Biochemist: A loop tyrosine stands out beside a leucine-rich patch on our target, the ascorbate-specific PTS system EIIA component from Solobacterium.

The target sequence is: MEELIQKKNIEVNIDVDNWEDAIKSVGNLLMNSKQIEDGYVNSMINSVKELGPYIVLSQGFALAHAAPNTETVHKPSLAIVTLKKPVKFGSPNDPVKVLMCLACMDKATHLDLLSKAAKKLMQENFVENAAKCKTVDELYHVIND

The starting minibinder, 63 residues long, is: MTKKEKLLTLFKVVLVADNPKAAKALEKRRETGDYNDPELIKKFKKVTKDNPDLREMYEEAMQ

Backbone model:
């Protein structure tokens, strides 16, 4: 069995008021586990400011990411949070209640992680099943089983 | 998700990660329902050439 997201990179029912703080929250999981630097979080936020809410991929779901780089990303990494209050990014797919973060050092690994995230997103009712989890353990099993 | 929503989501995951500027064009395709653009499909197949999981997801969504 392959673990997609480590338990330390999972949190449920994060209480934030806006999309910028939502991205900071999921990025902080990867920073606290020493997988990325704060510069990568800043890169993700700046990309949304410059290009709009392109990271909102489907109804209620966003995948925060920036270009692969080796200076601010130390490991290929995924994190996931659910949001206590759904957050608007300015997308037709708003509001977001499940937010994943992806960080990679190179294009090949980036695509591999994207494929794994896409596979989960395509599962029937994934967003609803993730959003209703009350504990980290519940979400851990939704994402990794 | 519908077949069209699966295809758009898959294209967004893959093509926007490669080029974030593609996001607006892909979102417009949601409104028009035009997922059969040969240039879009060509780019997707080029990016996913060595990723059989993404190619399989595409083929399943086309069924």
């Amino acid at each position: 069995m392959e673990e997609l997201i480590q338990k330390k990179n999972i949190e449920v029912n994060i209480d934030v008021d806006n999309w910028e703080d939502a991205i900071k929250s999921v990025g902080n999981l990867l920073m606290n586990s020493k997988q990325i630097e704060d510069g990568y979080v800043n890169s993700m936020i700046n990309s949304v400011k410059e290009l709009g809410p392109y990271i909102v991929l489907s109804q209620g779901f966003a995948l925060a990411h920036a270009a692969p780089n080796t200076e601010t990303v130390h490991k290929p990494s995924l994190a996931i949070v659910t949001l206590k209050k759904p957050v608007k990014f300015g997308s037709p797919n708003d509001p977001v209640k499940v937010l994943m973060c992806l960080a990679c050092m190179d294009k090949a690994t980036h695509l591999d992680l994207l494929s794994k995230a896409a596979k989960k997103l395509m599962q029937e009712n994934f967003v609803e099943n993730a959003a209703k989890c009350k504990t980290v353990d519940e979400l851990y099993h939704v994402i990794n089983d | 998700m519908t077949k069209k929503e699966k295809l758009l989501t898959l294209f967004k995951v893959v093509l926007v990660a490669d080029n974030p500027k593609a996001a607006k064009a892909l979102e417009k395709r949601r409104e028009t329902g035009d997922y059969n653009d040969p240039e879009l499909i060509k780019k997707f197949k080029k990016v996913t050439k060595d990723n059989p999981d993404l190619r399989e997801m595409y083929e399943e969504a086309m069924q």

How do they meet?

Structural biologist: Every structure and binding effect here is computed, and none is measured. Binder helix 1 lies against target Y54, L57, L114, A118 and M122. Helix 2 reaches the target's Y54 and P92 loops, while helices 3 and 4 cover target L111.

Biochemist: Each trial edits the parent sequence, meaning the best binder so far. What comes of V to M at position 16, E to M at 27 and V to Y at 47?

Structural biologist: Predicted affinity holds about level, so the parent sequence stays. Binder M16 adds target L57 and H65, and M27 shifts from target P92 to P53 and Y54. Binder Y47 only grazes target L111, however, and binder K12 loses its hydrogen bond. Gains and losses may cancel.

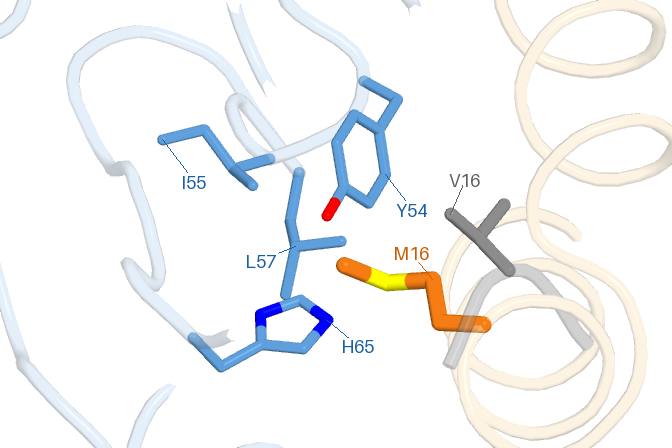
V to M at position 16, with the old side chain gray, the new one orange, and target Y54, I55, L57 and H65 blue. The close-ups each come from a single predicted structure, whose polar contacts are dashed; a bond that most other predictions lack is treated as absent in the text.

Biochemist: And L to V at position 40 with A to F at 61?

Structural biologist: The pair is predicted to be harmless, but isn't kept. Position 40 has no lasting target contact either way. The new ring reaches target M122, while binder V13 loses target A118.

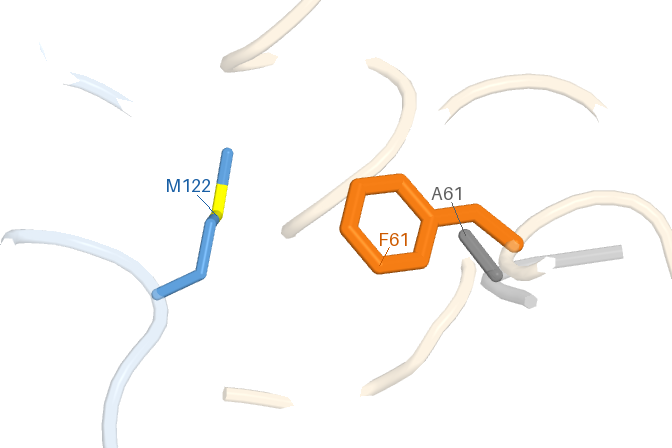
A to F at position 61, beside target M122.

Biochemist: What about K to M at position 6, L to H at 10 and V to L at 13?

Structural biologist: Predicted affinity decreases sharply, and the binder can't be placed reliably. In the parent sequence, L10 rests on target M122, and V13 on target L114 and A118. A polar histidine or a differently branched leucine may fit that greasy surface poorly, but no edit is isolated.

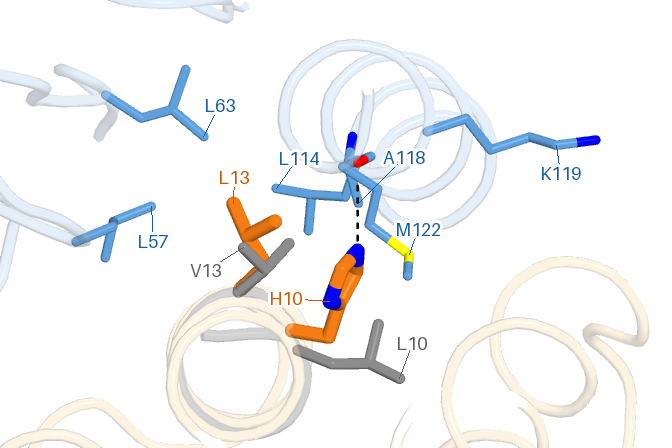
V to L at position 13 and L to H at 10, near target L114, A118 and M122.

Biochemist: How do V to I at position 16 and A to V at 17 fare?

Structural biologist: They leave predicted affinity about unchanged and are dropped. Position 16 trades target Y54 for H65, and V17 settles against target L111 and L114, where alanine made little contact.

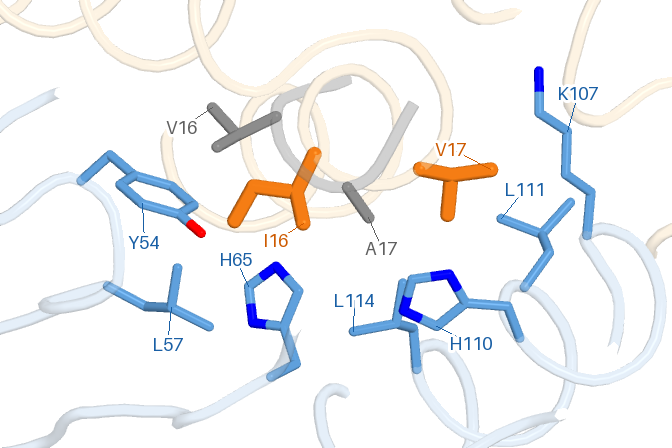
V to I at position 16 and A to V at 17, with target Y54, H65, L111 and L114.

Biochemist: V to L at position 14, with V to I at 47?

Structural biologist: That is predicted to be harmful. Position 14 still skims target L111, and 47 still leans on it. Elsewhere, binder A23 loses target Y54 and binder V16 gains target H65. These contacts don't clearly explain the decline.

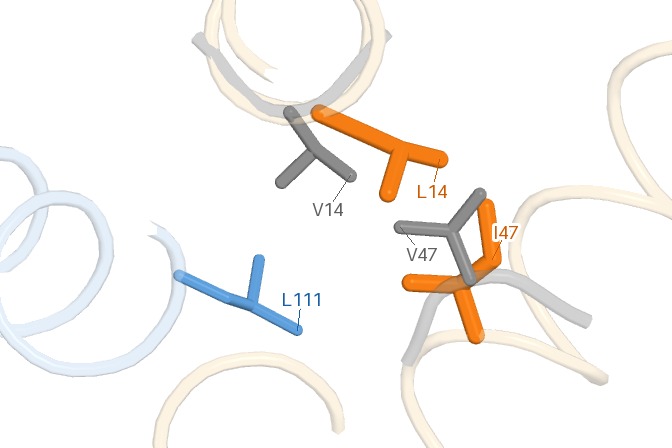
V to L at position 14 and V to I at 47, around target L111.

Biochemist: What follows from K to M at position 6, A to L at 23 and L to F at 54?

Structural biologist: Predicted affinity hardly moves, and the parent sequence stands. Binder M6 engages target M122 more fully, L23 retains target Y54, and F54 adds target L114 to L111 and S115. Binder P20 and E27 lose contacts with the target loops, perhaps offsetting that.

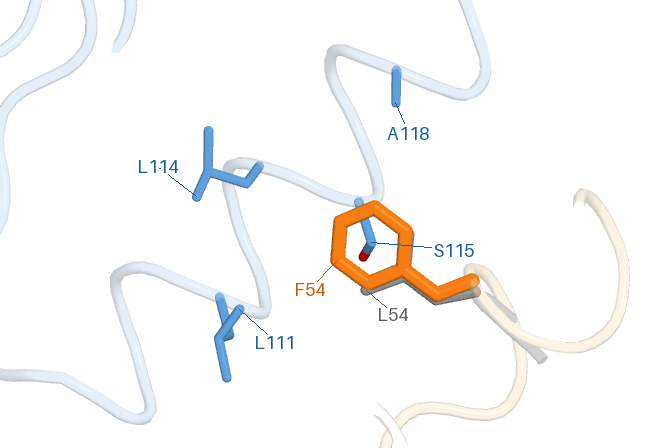
L to F at position 54, facing target L111, L114, S115 and A118.

Biochemist: And L to A at position 26 with L to Y at 54?

Structural biologist: Predicted affinity increases, and both edits enter the parent sequence. Binder Y54 keeps leucine's contacts with target L111 and S115 and also hydrogen-bonds to their backbone, which neither leucine nor phenylalanine side chains can do. Binder D53 gains a salt bridge to target K119. Position 26 has no steady target contact, so the tyrosine is the likelier cause, though unproven.

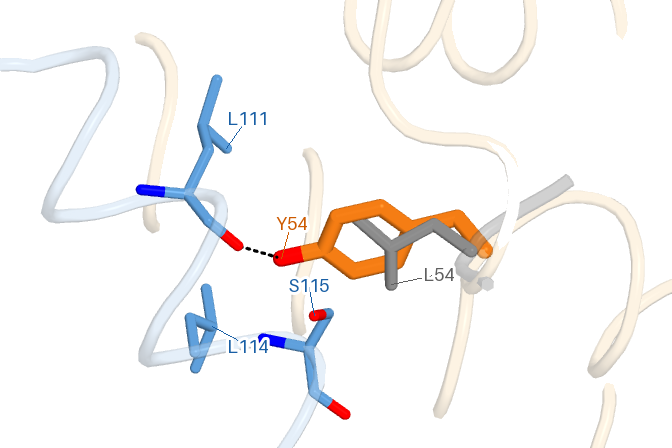
L to Y at position 54, with target L111, L114 and S115.

Biochemist: What about A to K at position 17 and D to E at 18?

Structural biologist: Together they are predicted to be very harmful. Binder D18 holds target K107 through a salt bridge and a backbone hydrogen bond, and the longer glutamate keeps neither. Binder K17 reaches target H110 but brings positive charge near that same K107. Lost attraction and new repulsion plausibly combine.

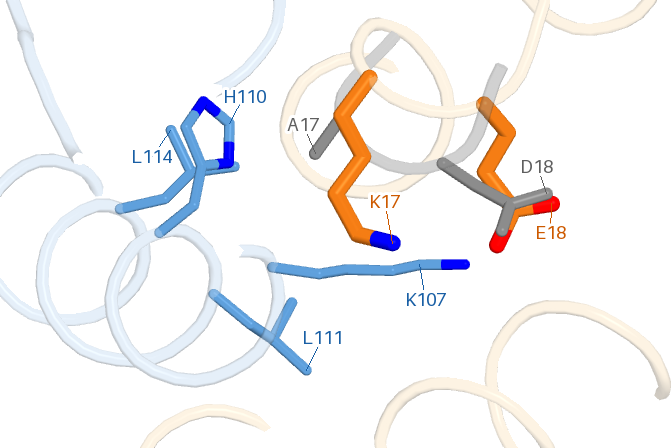
A to K at position 17 and D to E at 18, near target K107 and H110.

Biochemist: D to E at position 53, with Y to L at 54?

Structural biologist: Predicted affinity decreases. Glutamate preserves the salt bridge to target K119 but no longer nestles against it, and leucine gives up the hydrogen bonds to the target backbone. That fits a useful role for the tyrosine hydroxyl without isolating it.

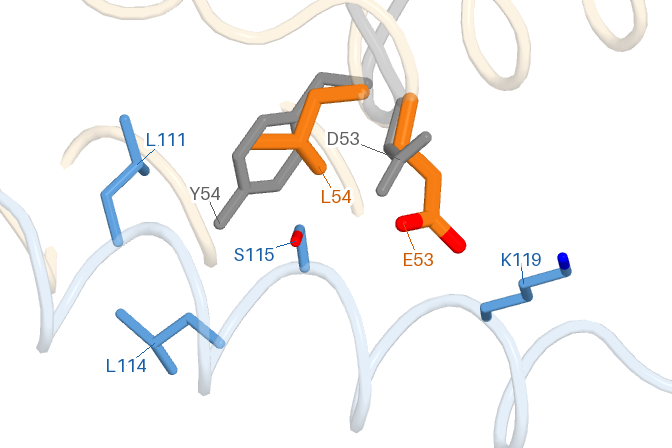
D to E at position 53 and Y to L at 54, with target L111, S115 and K119.

Biochemist: How about M to Q at position 1 and V to N at 47?

Structural biologist: There is a large decrease in predicted affinity. Binder M1 covers target M122, and V47 covers target L111. Glutamine merely brushes target S58, and asparagine scarcely reaches L111. Both polar replacements probably leave hydrophobic surface uncovered.

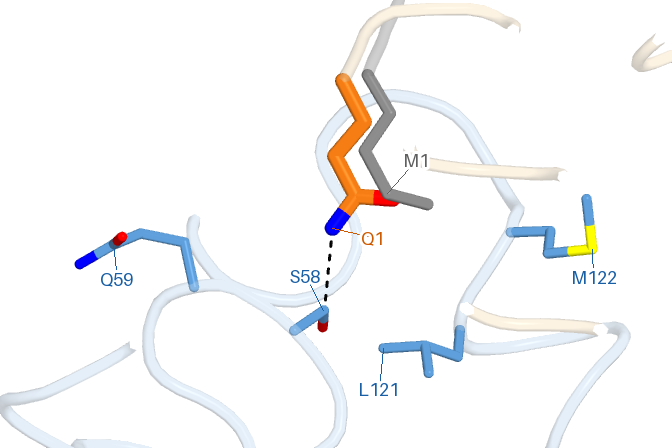
M to Q at position 1, near target S58, L121 and M122.

Biochemist: And A to V at position 17 with M to L at 57?

Structural biologist: This trial is predicted to be harmful. Binder V17 sits more firmly against target H110 and L114, but position 57 loses target S115 and A118, keeping only K119. Since V17 is tolerated in an earlier combination, I suspect the loss of methionine's reach.

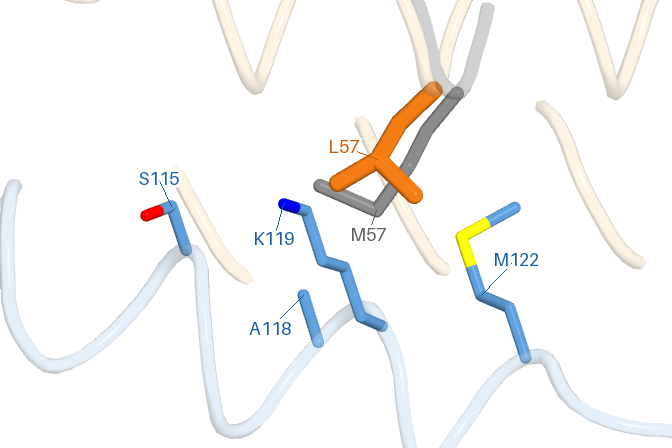
M to L at position 57, beside target S115, A118 and K119.

Biochemist: What do D to I at position 18 and M to I at 57 do?

Structural biologist: Predicted affinity decreases steeply. Binder I18 meets target L111 but abandons target K107, while I57 exchanges target S115 for M122. Even a new salt bridge from binder E56 to target K119 doesn't compensate. Losing D18 again looks costly, although a branched residue at 57 may contribute.

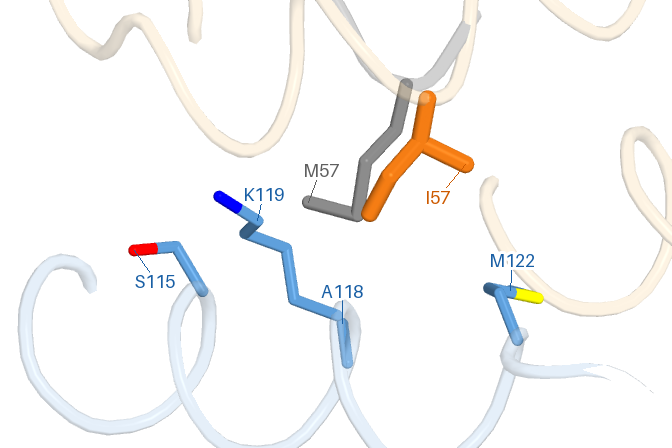
M to I at position 57, with target S115, A118, K119 and M122.

Biochemist: V to E at position 13, A to I at 17 and N to V at 51?

Structural biologist: The set is predicted to be severely harmful, with no dependable binding arrangement. Glutamate would put a charge where valine meets target L57 and L114, and V51 cannot reproduce asparagine's side-chain hydrogen bond to target D112. Either could matter, as could crowding at 17.

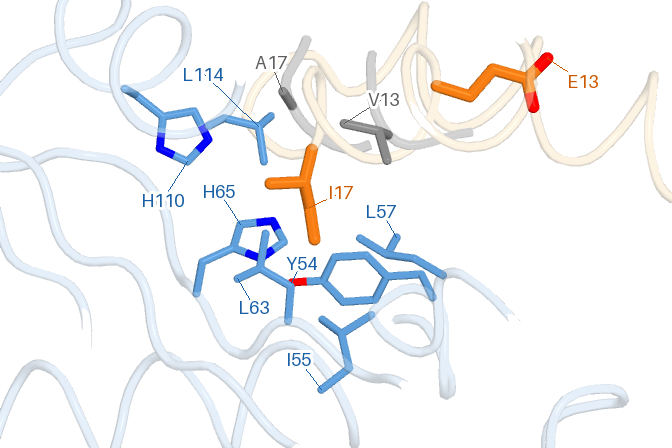
V to E at position 13 and A to I at 17, overlaid on the parent sequence's pose near target L57, H110 and L114.

Biochemist: What about V to M at position 13 with A to F at 61?

Structural biologist: They are predicted to be helpful, and both carry forward. Binder M13 keeps target L57 and L114 and extends to A118, while F61 reaches target M122. Binder K6 also bonds to target E124 and the M122 backbone. F61 brings no clear gain in its earlier pairing, which suggests that flexible methionine matters here, alone or with the ring.

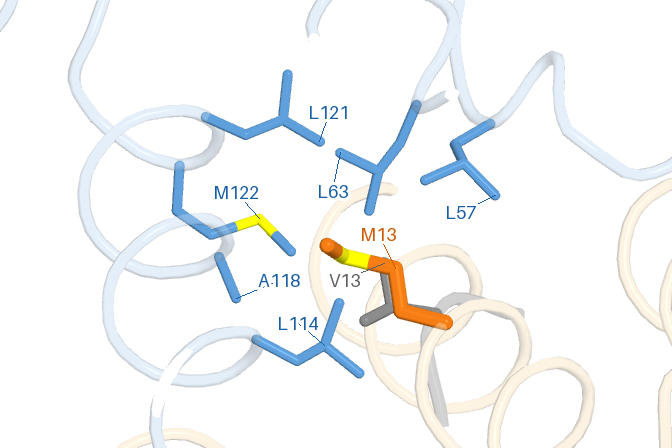
V to M at position 13, among target L57, L63, L114 and A118.

Biochemist: And R to Q at position 30, T to L at 32 and N to D at 36?

Structural biologist: Predicted affinity increases, so all three join the parent sequence. Glutamine keeps arginine's hydrogen bond to the target L57 backbone and adds one to target N93, while binder E31 gains target P92. Positions 32 and 36 make no stable target contact, so Q30 is the plausible contributor, though it isn't tested alone.

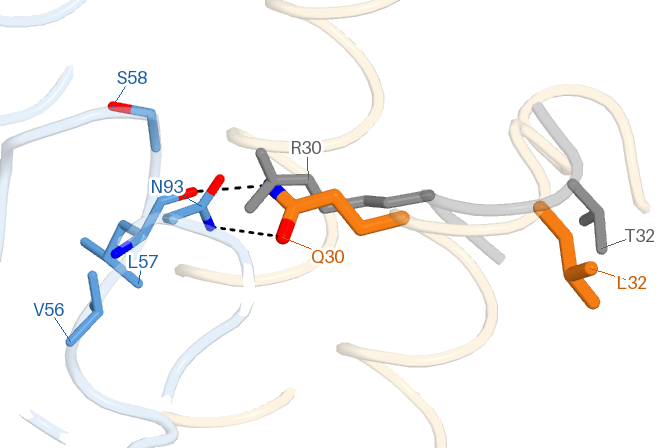
R to Q at position 30 and T to L at 32, with target L57 and N93.

Biochemist: T to V at position 9, with Y to P at 35?

Structural biologist: These are predicted to be harmless, but aren't adopted. Position 9 keeps target M122 and swaps target L57 for S58, and 35 stays off the interface. Binder M13 and P20 gain contacts as M1 and A23 lose theirs.

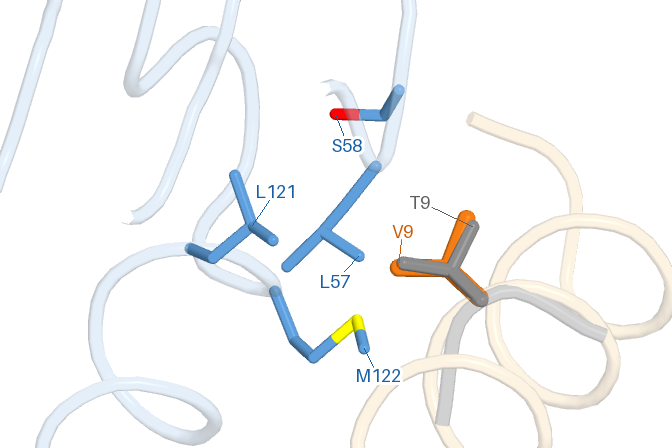
T to V at position 9, near target L57, S58 and M122.

Biochemist: How do E to Q at position 5 and L to F at 8 fare?

Structural biologist: Predicted affinity decreases. Neither position steadily contacts the target before or after, yet binder Q30 loses target N93 and binder E31 loses target P92. The effect may be indirect, and its route is unclear.

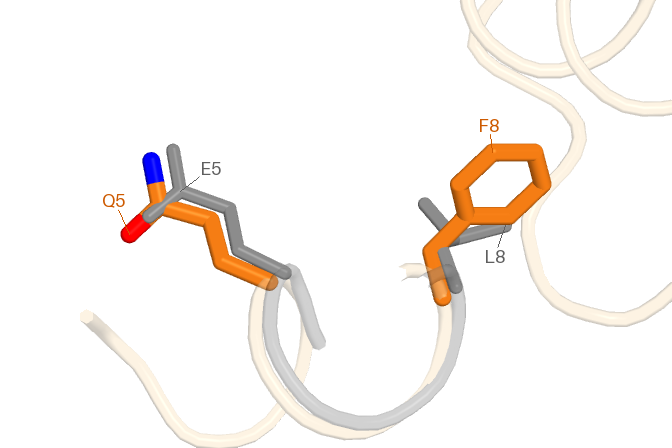
E to Q at position 5 and L to F at 8, with no target residue close enough to draw.

Biochemist: Which design comes out best overall?

Structural biologist: The one carrying M13, A26, Q30, L32, D36, Y54 and F61. Its predicted affinity is far above the start's, and its interface is modelled with confidence.

Its sequence is: MTKKEKLLTLFKMVLVADNPKAAKAAEKRQELGDYDDPELIKKFKKVTKDNPDYREMYEEFMQ

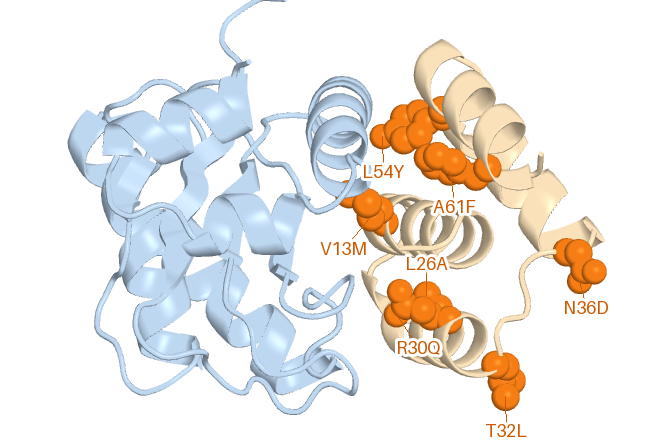
The final complex, with the target pale blue, the binder pale orange and side chains that differ from the start as orange spheres.

Biochemist: So what does this target want from a binder?

Structural biologist: The predictions favor a hydrophobic center, with methionine at binder position 13 against target L57, L114 and A118, valine at 47 on target L111, and methionine at 57 along target A118 and K119. Binder M1 and F61 cover target M122.

Around that center, they favor well-placed polar groups: tyrosine at 54 for the target's helical backbone, aspartate at 18 for target K107, aspartate at 53 for target K119, glutamine at 30 for target N93, and asparagine at 51 for target D112.

They disfavor polar replacements at hydrophobic contacts, positive charge near target K107, and branched substitutes for binder M57. Extra bulk at 16 or 23 shows no clear benefit. Because the edits come in groups, each single-position preference remains an inference.